Student: The target is a DUF7793 domain-containing protein from Flavobacterium, possibly just one domain of it: MKDSSVKNDYIEFWLENGIMFSRFREGVEVDLERMKGVVRLREEISEGKNQYWLYDLSNVKNITKEARDYADQYGQNCLHAVAVLVNSHITKFIYNTYIKLKKPIMPFLVFTNKEKALAWLLEVKEQS

The starting design is a 63-residue minibinder: QDESPLDLFDFALANHPEFVREFADFFDNNDLSEEEEEEYGKKFLERLRKLKAEAGDDDEDDQ

This is the structural model for those sequences.
């Protein structure tokens, strides 16, 4: 069972076994206003603690440039590590290449396999 | 500035969607190793940079 959860009309966050999960509504486009909502809900459920986040983008149709820029600037607090889950190998490559250039302040990787993403997060958590 | 992989990808989706689809299908339909994915992904990005450069190419004087 979920330990706690918060949601709005396009995304739900929940905590389960020391991991923070999120799930978008199918086919959503994440524009600037929706990304502000993502960050706000994530901060709400985090309650000032840093989280290990499985950031599941598999239901997302698109994230606009403005939304990505907002997340880069305002979306990195309350995080120990992020595993991003995407639907395609080309998207995985593009995002991992982007992350290598950005050099985020916490461990941050992109996956196409949910089980591998979870395994990686648990590994990072145990080594911290 | 315009060298962001995400900005290049956005440009390619908007202006060359069939090219992006062909590469995406190639990546998804073949069992690429991590090394192969890196190699072909770099070639994909190089190709996107060329497409963007051609779209902005100006033979006129740029004084």
């Amino acid at each position: 069972m979920k330990d706690s959860s918060v949601k709005n009309d396009y995304i739900e966050f929940w905590l389960e076994n020391g991991i923070m999960f999120s799930r978008f509504r199918e086919g959503v486009e994440v524009d600037l206003e929706r990304m502000k909502g993502v960050v706000r809900l994530r901060e709400e459920i985090s309650e000032g603690k840093n989280q290990y986040w499985l950031y599941d983008l598999s239901n997302v149709k698109n994230i606009t440039k403005e939304a990505r820029d907002y997340a880069d600037q305002y979306g990195q607090n309350c995080l120990h590590a992020v595993a991003v889950l995407v639907n395609s190998h080309i998207t995985k490559f593009i995002y991992n290449t982007y992350i290598k250039l950005k050099k985020p302040i916490m461990p941050f990787l992109v996956f196409t396999n949910k089980e591998k993403a979870l395994a990686w997060l648990l590994e990072v958590k145990e080594q911290s | 500035q315009d060298e962001s992989p995400l900005d290049l990808f956005d440009f390619a989706l908007a202006n060359h969607p069939e090219f992006v689809r062909e590469f995406a299908d190639f990546f998804d339909n073949n069992d690429l190793s991590e090394e192969e994915e890196e190699e072909y992904g770099k070639k994909f990005l190089e190709r996107l940079r060329k497409l963007k450069a051609e779209a902005g190419d100006d033979d006129e004087d740029d004084q």

How does it sit on the target?

Tutor: All the structures and binding effects here come from computation, not measurement. On the binder's first helix, P5, L6 and F9 cover a largely hydrophobic patch that includes the target's I90, I94 and Y98, while D7 and D10 form salt bridges beside it. The second helix meets the target's H89 and I90, and the third reaches its H89, I90, F93, I94 and K100.

Student: Trial 1 is F27L, in the second helix, where the binder's F27 rests against the target's H89 and I90. What happens?

Tutor: Predicted binding is essentially unchanged, so the starting design stays. Leucine touches the same residues, suggesting that the ring is dispensable, although the binder's F44 loses contact with the target's I94.

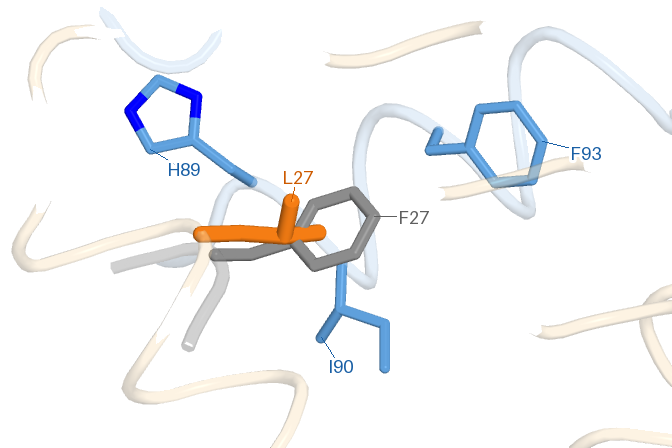
F27L beside the target's H89, I90 and F93, with the old side chain gray, the new one orange and target residues blue. Throughout, dashed lines are the polar contacts of just the one model drawn; the text follows the consensus of the predictions, so the two can differ.

Student: Trial 2 is P5L+D28E+D61E. What did those residues touch?

Tutor: P5 lies against the target's T97, Y98 and L101, D28 hydrogen-bonds to the backbone of its H89, and D61 has no steady contact. Predicted affinity decreases sharply. The variant has no reliable bound structure, and the three effects cannot be separated here.

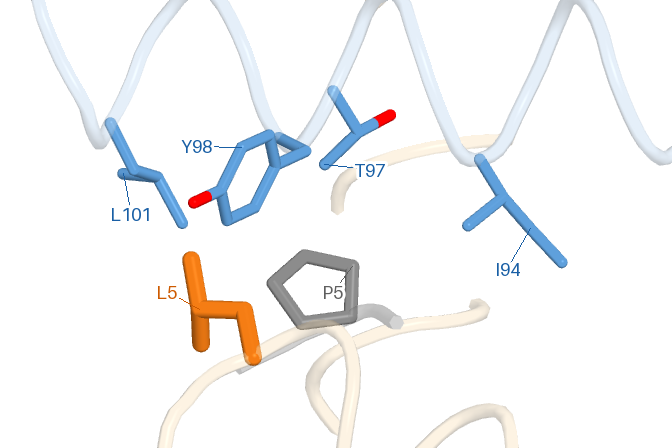
P5L with the target's I94, T97, Y98 and L101.

Student: In trial 3, L6K+A24V replaces a leucine nestled among the target's R68, I94, Y95 and Y98, and an alanine touching its I90. How does that fare?

Tutor: It is predicted to bind more weakly, and its placement is uncertain. Lysine would bring a positive charge into a greasy site beside the target's R68, a plausible cost, though the valine may contribute.

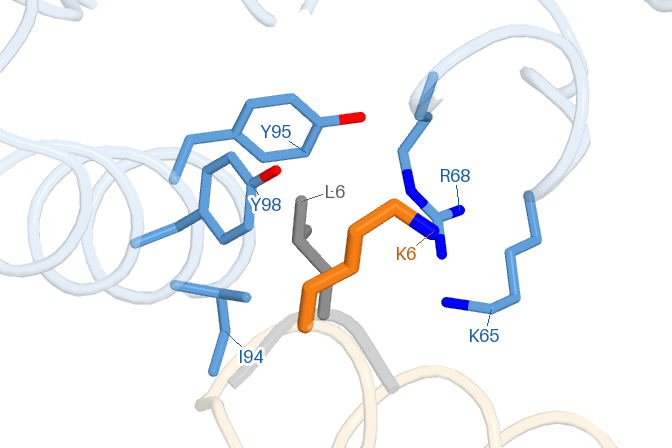
L6K, overlaid on the earlier design's pose, among the target's R68, I94, Y95 and Y98.

Student: What about trial 4, D10E+A24V+F27V?

Tutor: D10 forms a salt bridge with the target's R68, A24 and F27 share its I90, and F27 also meets its H89. Predicted binding is greatly reduced, with no dependable arrangement to inspect. Two valines may strain the second helix, since β-branched residues suit helices poorly, or the longer acid may misplace its charge.

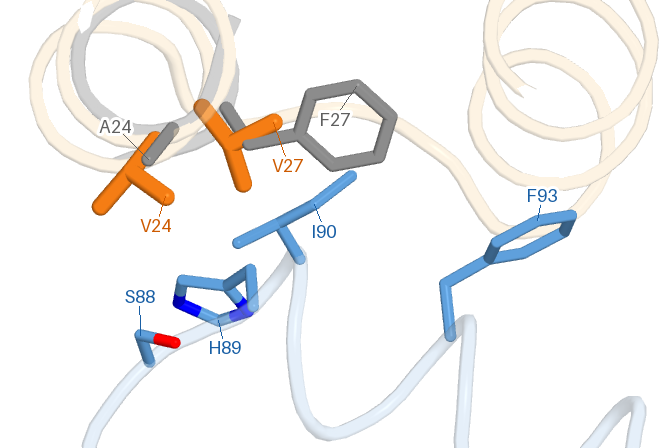
F27V and A24V, overlaid on the earlier design's pose, near the target's S88, H89, I90 and F93.

Student: Trial 5 is P5W alone, at the proline that meets the target's T97, Y98 and L101. What does tryptophan do?

Tutor: It is predicted to be severely damaging, and the binder cannot be placed with confidence. The large ring may not fit where compact proline does. Proline also suits the start of a helix, so it may help shape this end of the binder.

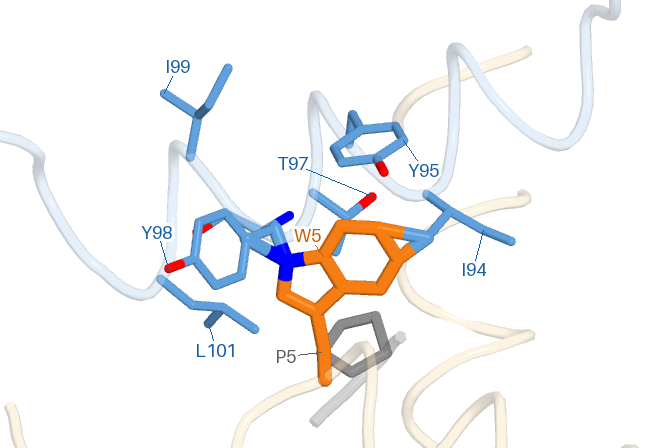
P5W amid target residues including I94, T97, Y98 and L101.

Student: Trial 6, F26L, changes a second-helix residue with no steady target contact. What follows?

Tutor: Predicted affinity decreases greatly, and no clear binding mode emerges. Interface contacts don't explain this. Perhaps the ring supports the binder's own fold.

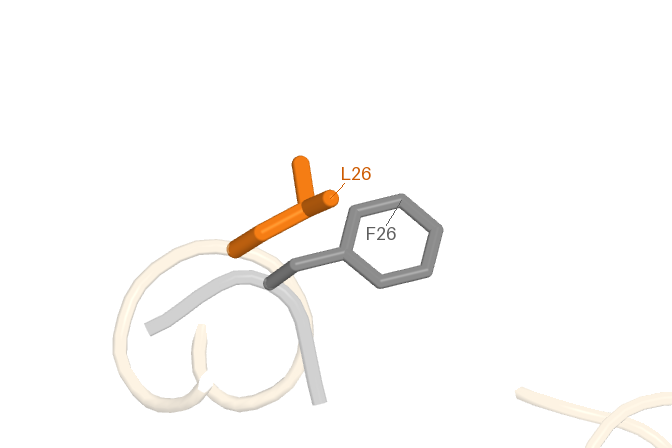
F26L, overlaid on the earlier design's pose, with no target residue close enough to draw.

Student: How does trial 7, P5L+A24V+E37H, turn out?

Tutor: P5 sits on the target's T97, Y98 and L101, A24 touches its I90, and E37 hydrogen-bonds to its H89. The variant is predicted to bind far more weakly, with no trustworthy placement. Contacts on three helices change together, so no single mutation can be blamed from this trial.

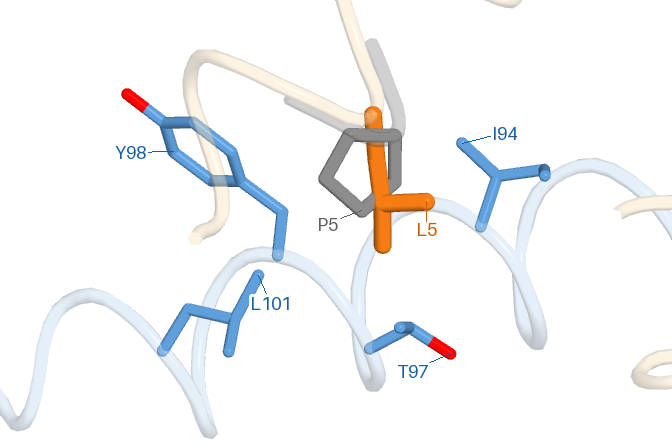
P5L, overlaid on the earlier design's pose, by the target's I94, T97, Y98 and L101.

Student: Trial 8 is S4N+P5L+G41A. Besides that proline, it changes S4, which grazes the target's Y98, and G41, which grazes its F93. What is the result?

Tutor: Predicted binding is strongly reduced, and the new contacts are uncertain. P5L recurs in these combinations, which makes it a suspect without isolating it.

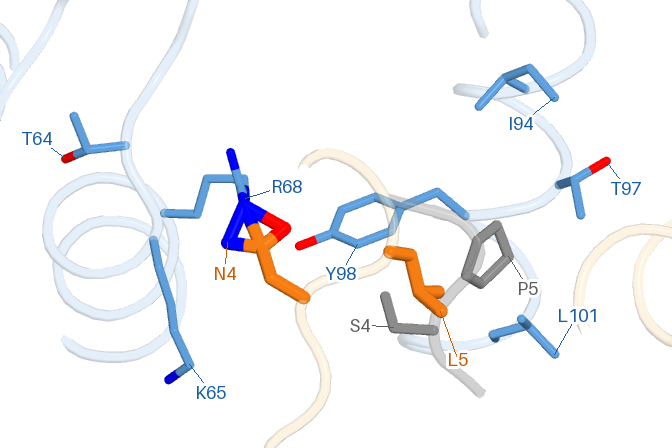
P5L and S4N with target residues including R68, T97, Y98 and L101.

Student: Trial 9 is P5L by itself, facing the target's T97, Y98 and L101. What does it show?

Tutor: Predicted affinity decreases steeply, again without a reliable complex. This mutation could therefore account for trials 2, 7 and 8, leaving its companions unjudged. Leucine and tryptophan are both hydrophobic, so the position probably depends on proline's small size or backbone geometry.

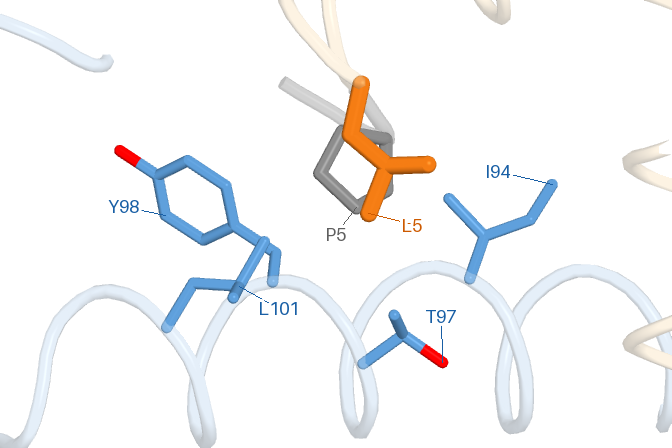
P5L against the target's I94, T97, Y98 and L101.

Student: And trial 10, L6T+F27Q?

Tutor: L6 contacts the target's R68, I94, Y95 and Y98, and F27 its H89 and I90. The pair is predicted to be very damaging, leaving the binder's position unresolved. Both mutations put polar groups into hydrophobic contacts, and either could be responsible.

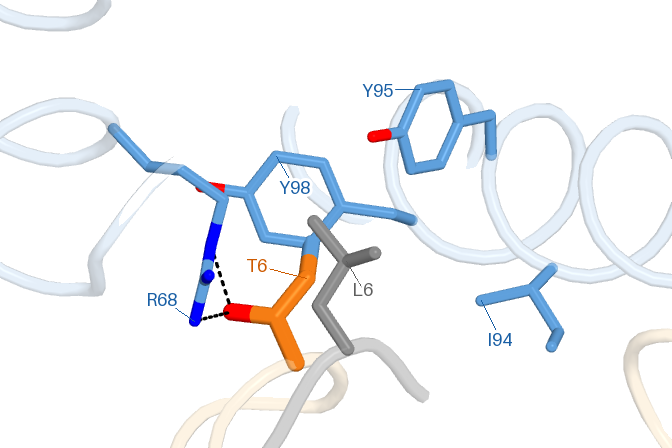
L6T among the target's R68, I94, Y95 and Y98.

Student: Trial 11 is F9L, where the first helix lays a ring across the target's I90 and I94. How does leucine compare?

Tutor: Predicted binding is reduced, and the starting design is still the best design so far. The new contacts are unclear, but leucine may be too small to span both isoleucines.

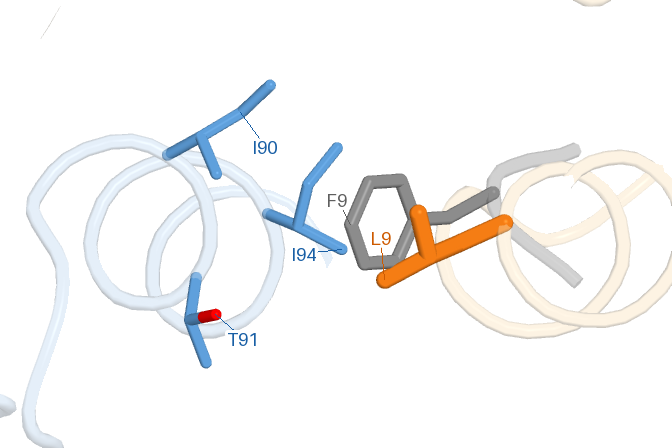
F9L near the target's I90, T91 and I94.

Student: Trial 12 is F23I+A24K, in the second helix. F23 has no steady target contact, and A24 touches the target's I90. What happens?

Tutor: Predicted binding is improved, and this becomes the best design so far. I23 now reaches the target's I90, while K24 lies against its S88 and I90. Isoleucine and the hydrocarbon stem of lysine may enclose I90 more fully, though neither mutation can be credited alone.

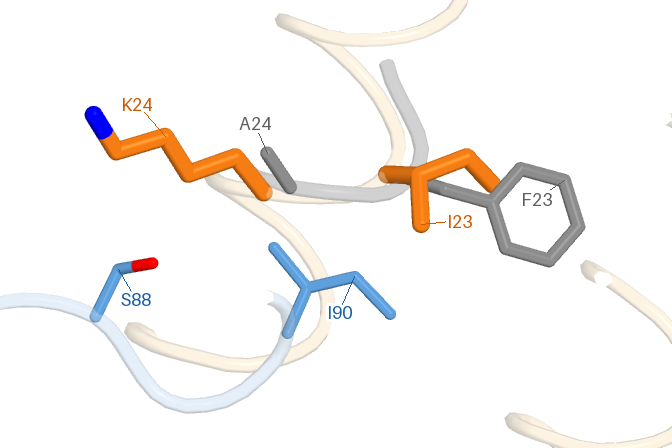
A24K and F23I beside the target's S88 and I90.

Student: Trial 13 adds D28W to that design. What was the aspartate doing?

Tutor: It touches the target's S88 and hydrogen-bonds to the backbone of its H89. With tryptophan, the design is predicted to bind much more weakly and has no dependable placement. A bulky ring probably cannot replace a small hydrogen-bond acceptor so close to the target's backbone. D28 stays.

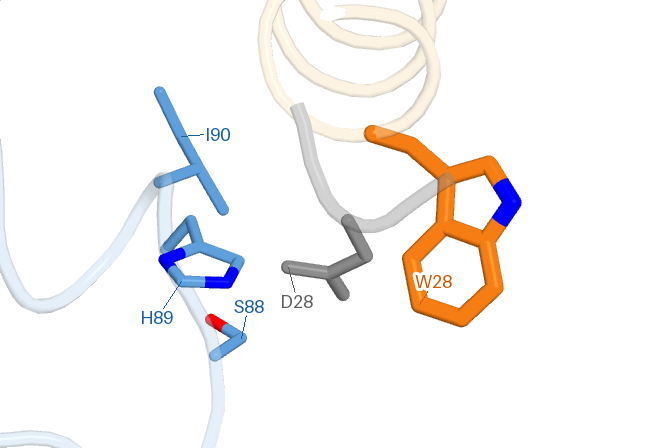
D28W with the target's S88, H89 and I90.

Student: Trial 14 is S4T, in the loop before the first helix, where serine now rests on the target's Y98. What is its effect?

Tutor: Predicted affinity increases, and the mutation is carried forward. Threonine touches the same tyrosine, so no new partner explains the gain. Its extra methyl group may fit the ring more snugly or steady the loop.

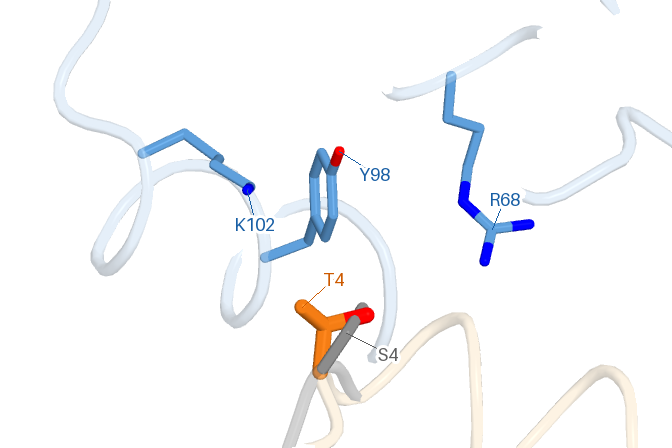
S4T near the target's R68, Y98 and K102.

Student: Trial 15 is L6Q, at the leucine surrounded by the target's R68, I94, Y95 and Y98. How does it fare?

Tutor: Predicted binding is greatly reduced, so leucine stays. Glutamine still meets the target's R68 and I94 but loses both tyrosines, and the binder's F44 comes away from I94. The binder's P5 gains contact with I94 and its E38 pairs with the target's K100, apparently without compensating. The tyrosines seem to need a nonpolar partner, consistent with the lysine and threonine variants.

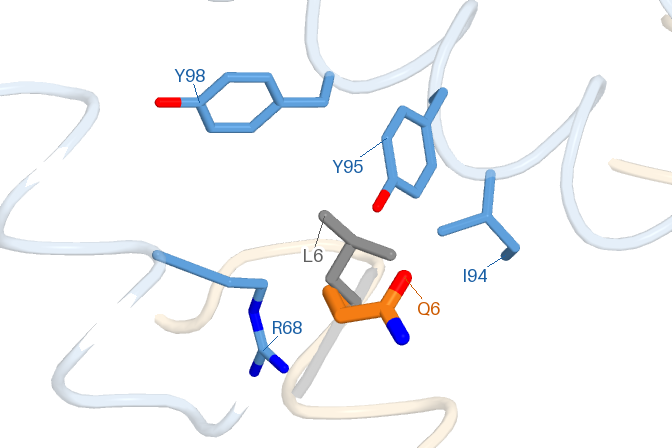
L6Q among the target's R68, I94, Y95 and Y98.

Student: What about trial 16, Q1N+E37M+Y40K?

Tutor: In the best design so far, E37 forms a salt bridge with the target's K92, while Q1 and Y40 have no steady contacts. The set is predicted to be tolerated, with about the same binding, and is not kept. Methionine leans on the target's H89, perhaps offsetting the lost bridge, and the other two remain off the interface.

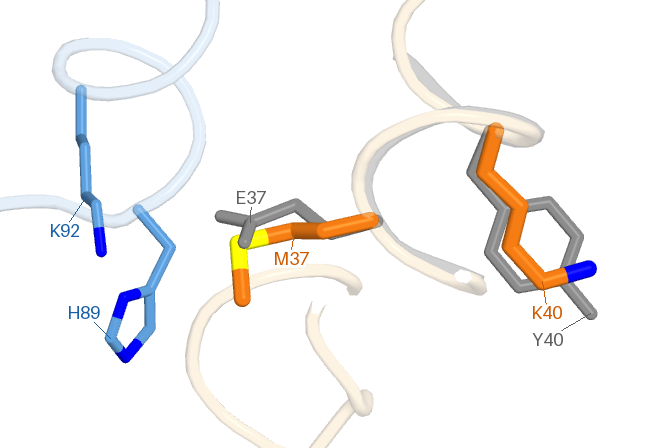
E37M and Y40K with the target's H89 and K92.

Student: Trial 17 is L6Q+D7Q. It changes the leucine by the target's tyrosines and an aspartate that forms salt bridges with the target's K65 and R68. What comes of it?

Tutor: Predicted affinity decreases markedly, with no reliable bound structure, and neither mutation is kept. Removing the charge should cost those bridges, but L6Q alone already gives a large predicted loss, so the share of D7Q is unknown.

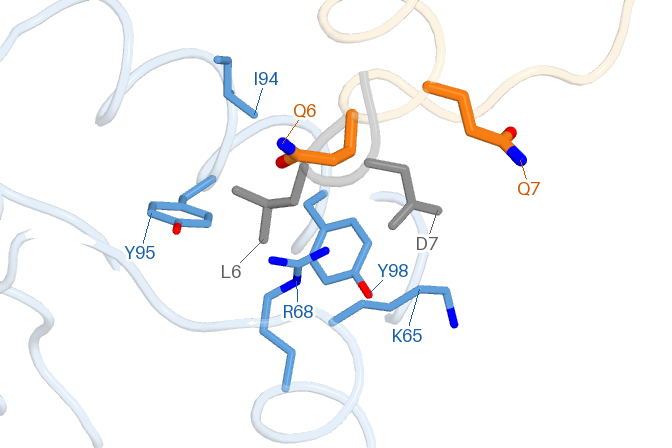
L6Q and D7Q beside the target's K65, R68, I94, Y95 and Y98.

Student: Trial 18 is K42Q, in the third helix, where lysine only brushes the target's F93. What does glutamine do?

Tutor: It is predicted to be advantageous and joins the best design so far. Q42 settles against F93, and the binder's E38 regains its starting salt bridge with the target's K100. Removing a positive charge one helical turn from E38 may free that acid to face the target.

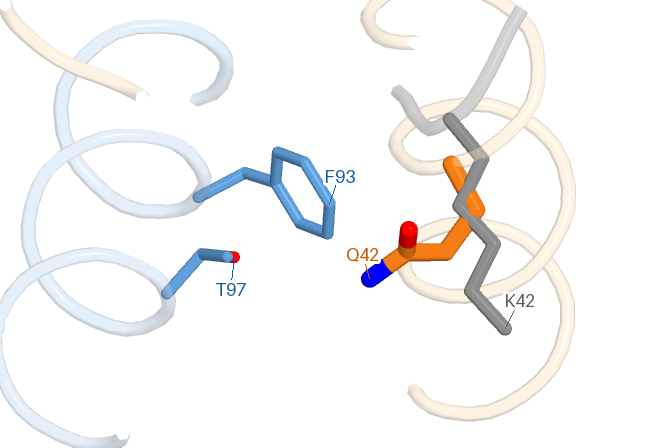
K42Q next to the target's F93 and T97.

Student: Trial 19 is A12G+L13K+D62A, at residues with no steady target contacts. What is the outcome?

Tutor: The variant is predicted to bind more tightly, and all three mutations are kept. K13 just reaches the target's K61 and N62, while G12 and A62 make no steady contact. So light a touch doesn't explain the gain, and the mutations cannot be judged separately.

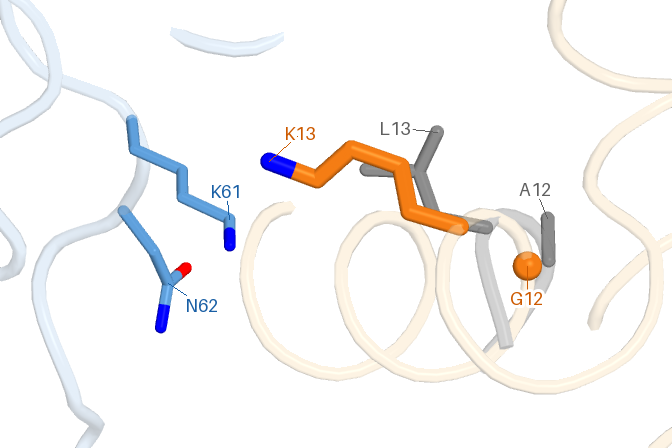
L13K and A12G with the target's K61 and N62.

Student: Which design is best overall?

Tutor: The one carrying S4T+A12G+L13K+F23I+A24K+K42Q+D62A, whose predicted binding is greatly improved over the start, with a confidently modelled interface. Its sequence is: QDETPLDLFDFGKANHPEFVREIKDFFDNNDLSEEEEEEYGQKFLERLRKLKAEAGDDDEDAQ

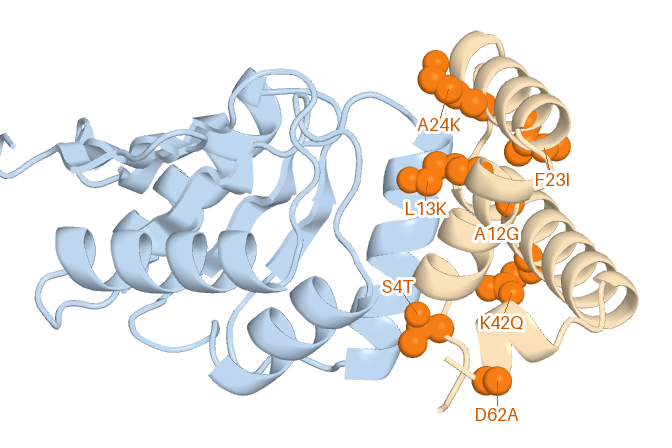
The whole final complex, with the target pale blue, the binder pale orange and side chains that differ from the start as orange spheres.

Student: So what does this target want from a binder?

Tutor: The predictions favor a closely fitted hydrophobic face along the target's helix from I90 to L101. On the binder, that means compact proline at position 5, leucine at 6 against the tyrosines and an aromatic ring at 9, with F44 and L45 alongside. Position 27 accepts phenylalanine or leucine.

Around that face, the favored design keeps its acids: D7 and D10 by the target's K65 and R68, E38 by its K100, and D28 at the backbone of its H89, though only D28 is changed in isolation. The predicted gains come mostly at the edges, from threonine at 4, neutral glutamine at 42 and the I23 and K24 pair.

The predictions argue against bulky side chains at binder positions 5 and 28, polar ones at 6, and trading phenylalanine for leucine at 9 or 26, even though F26 has no steady contact with the target.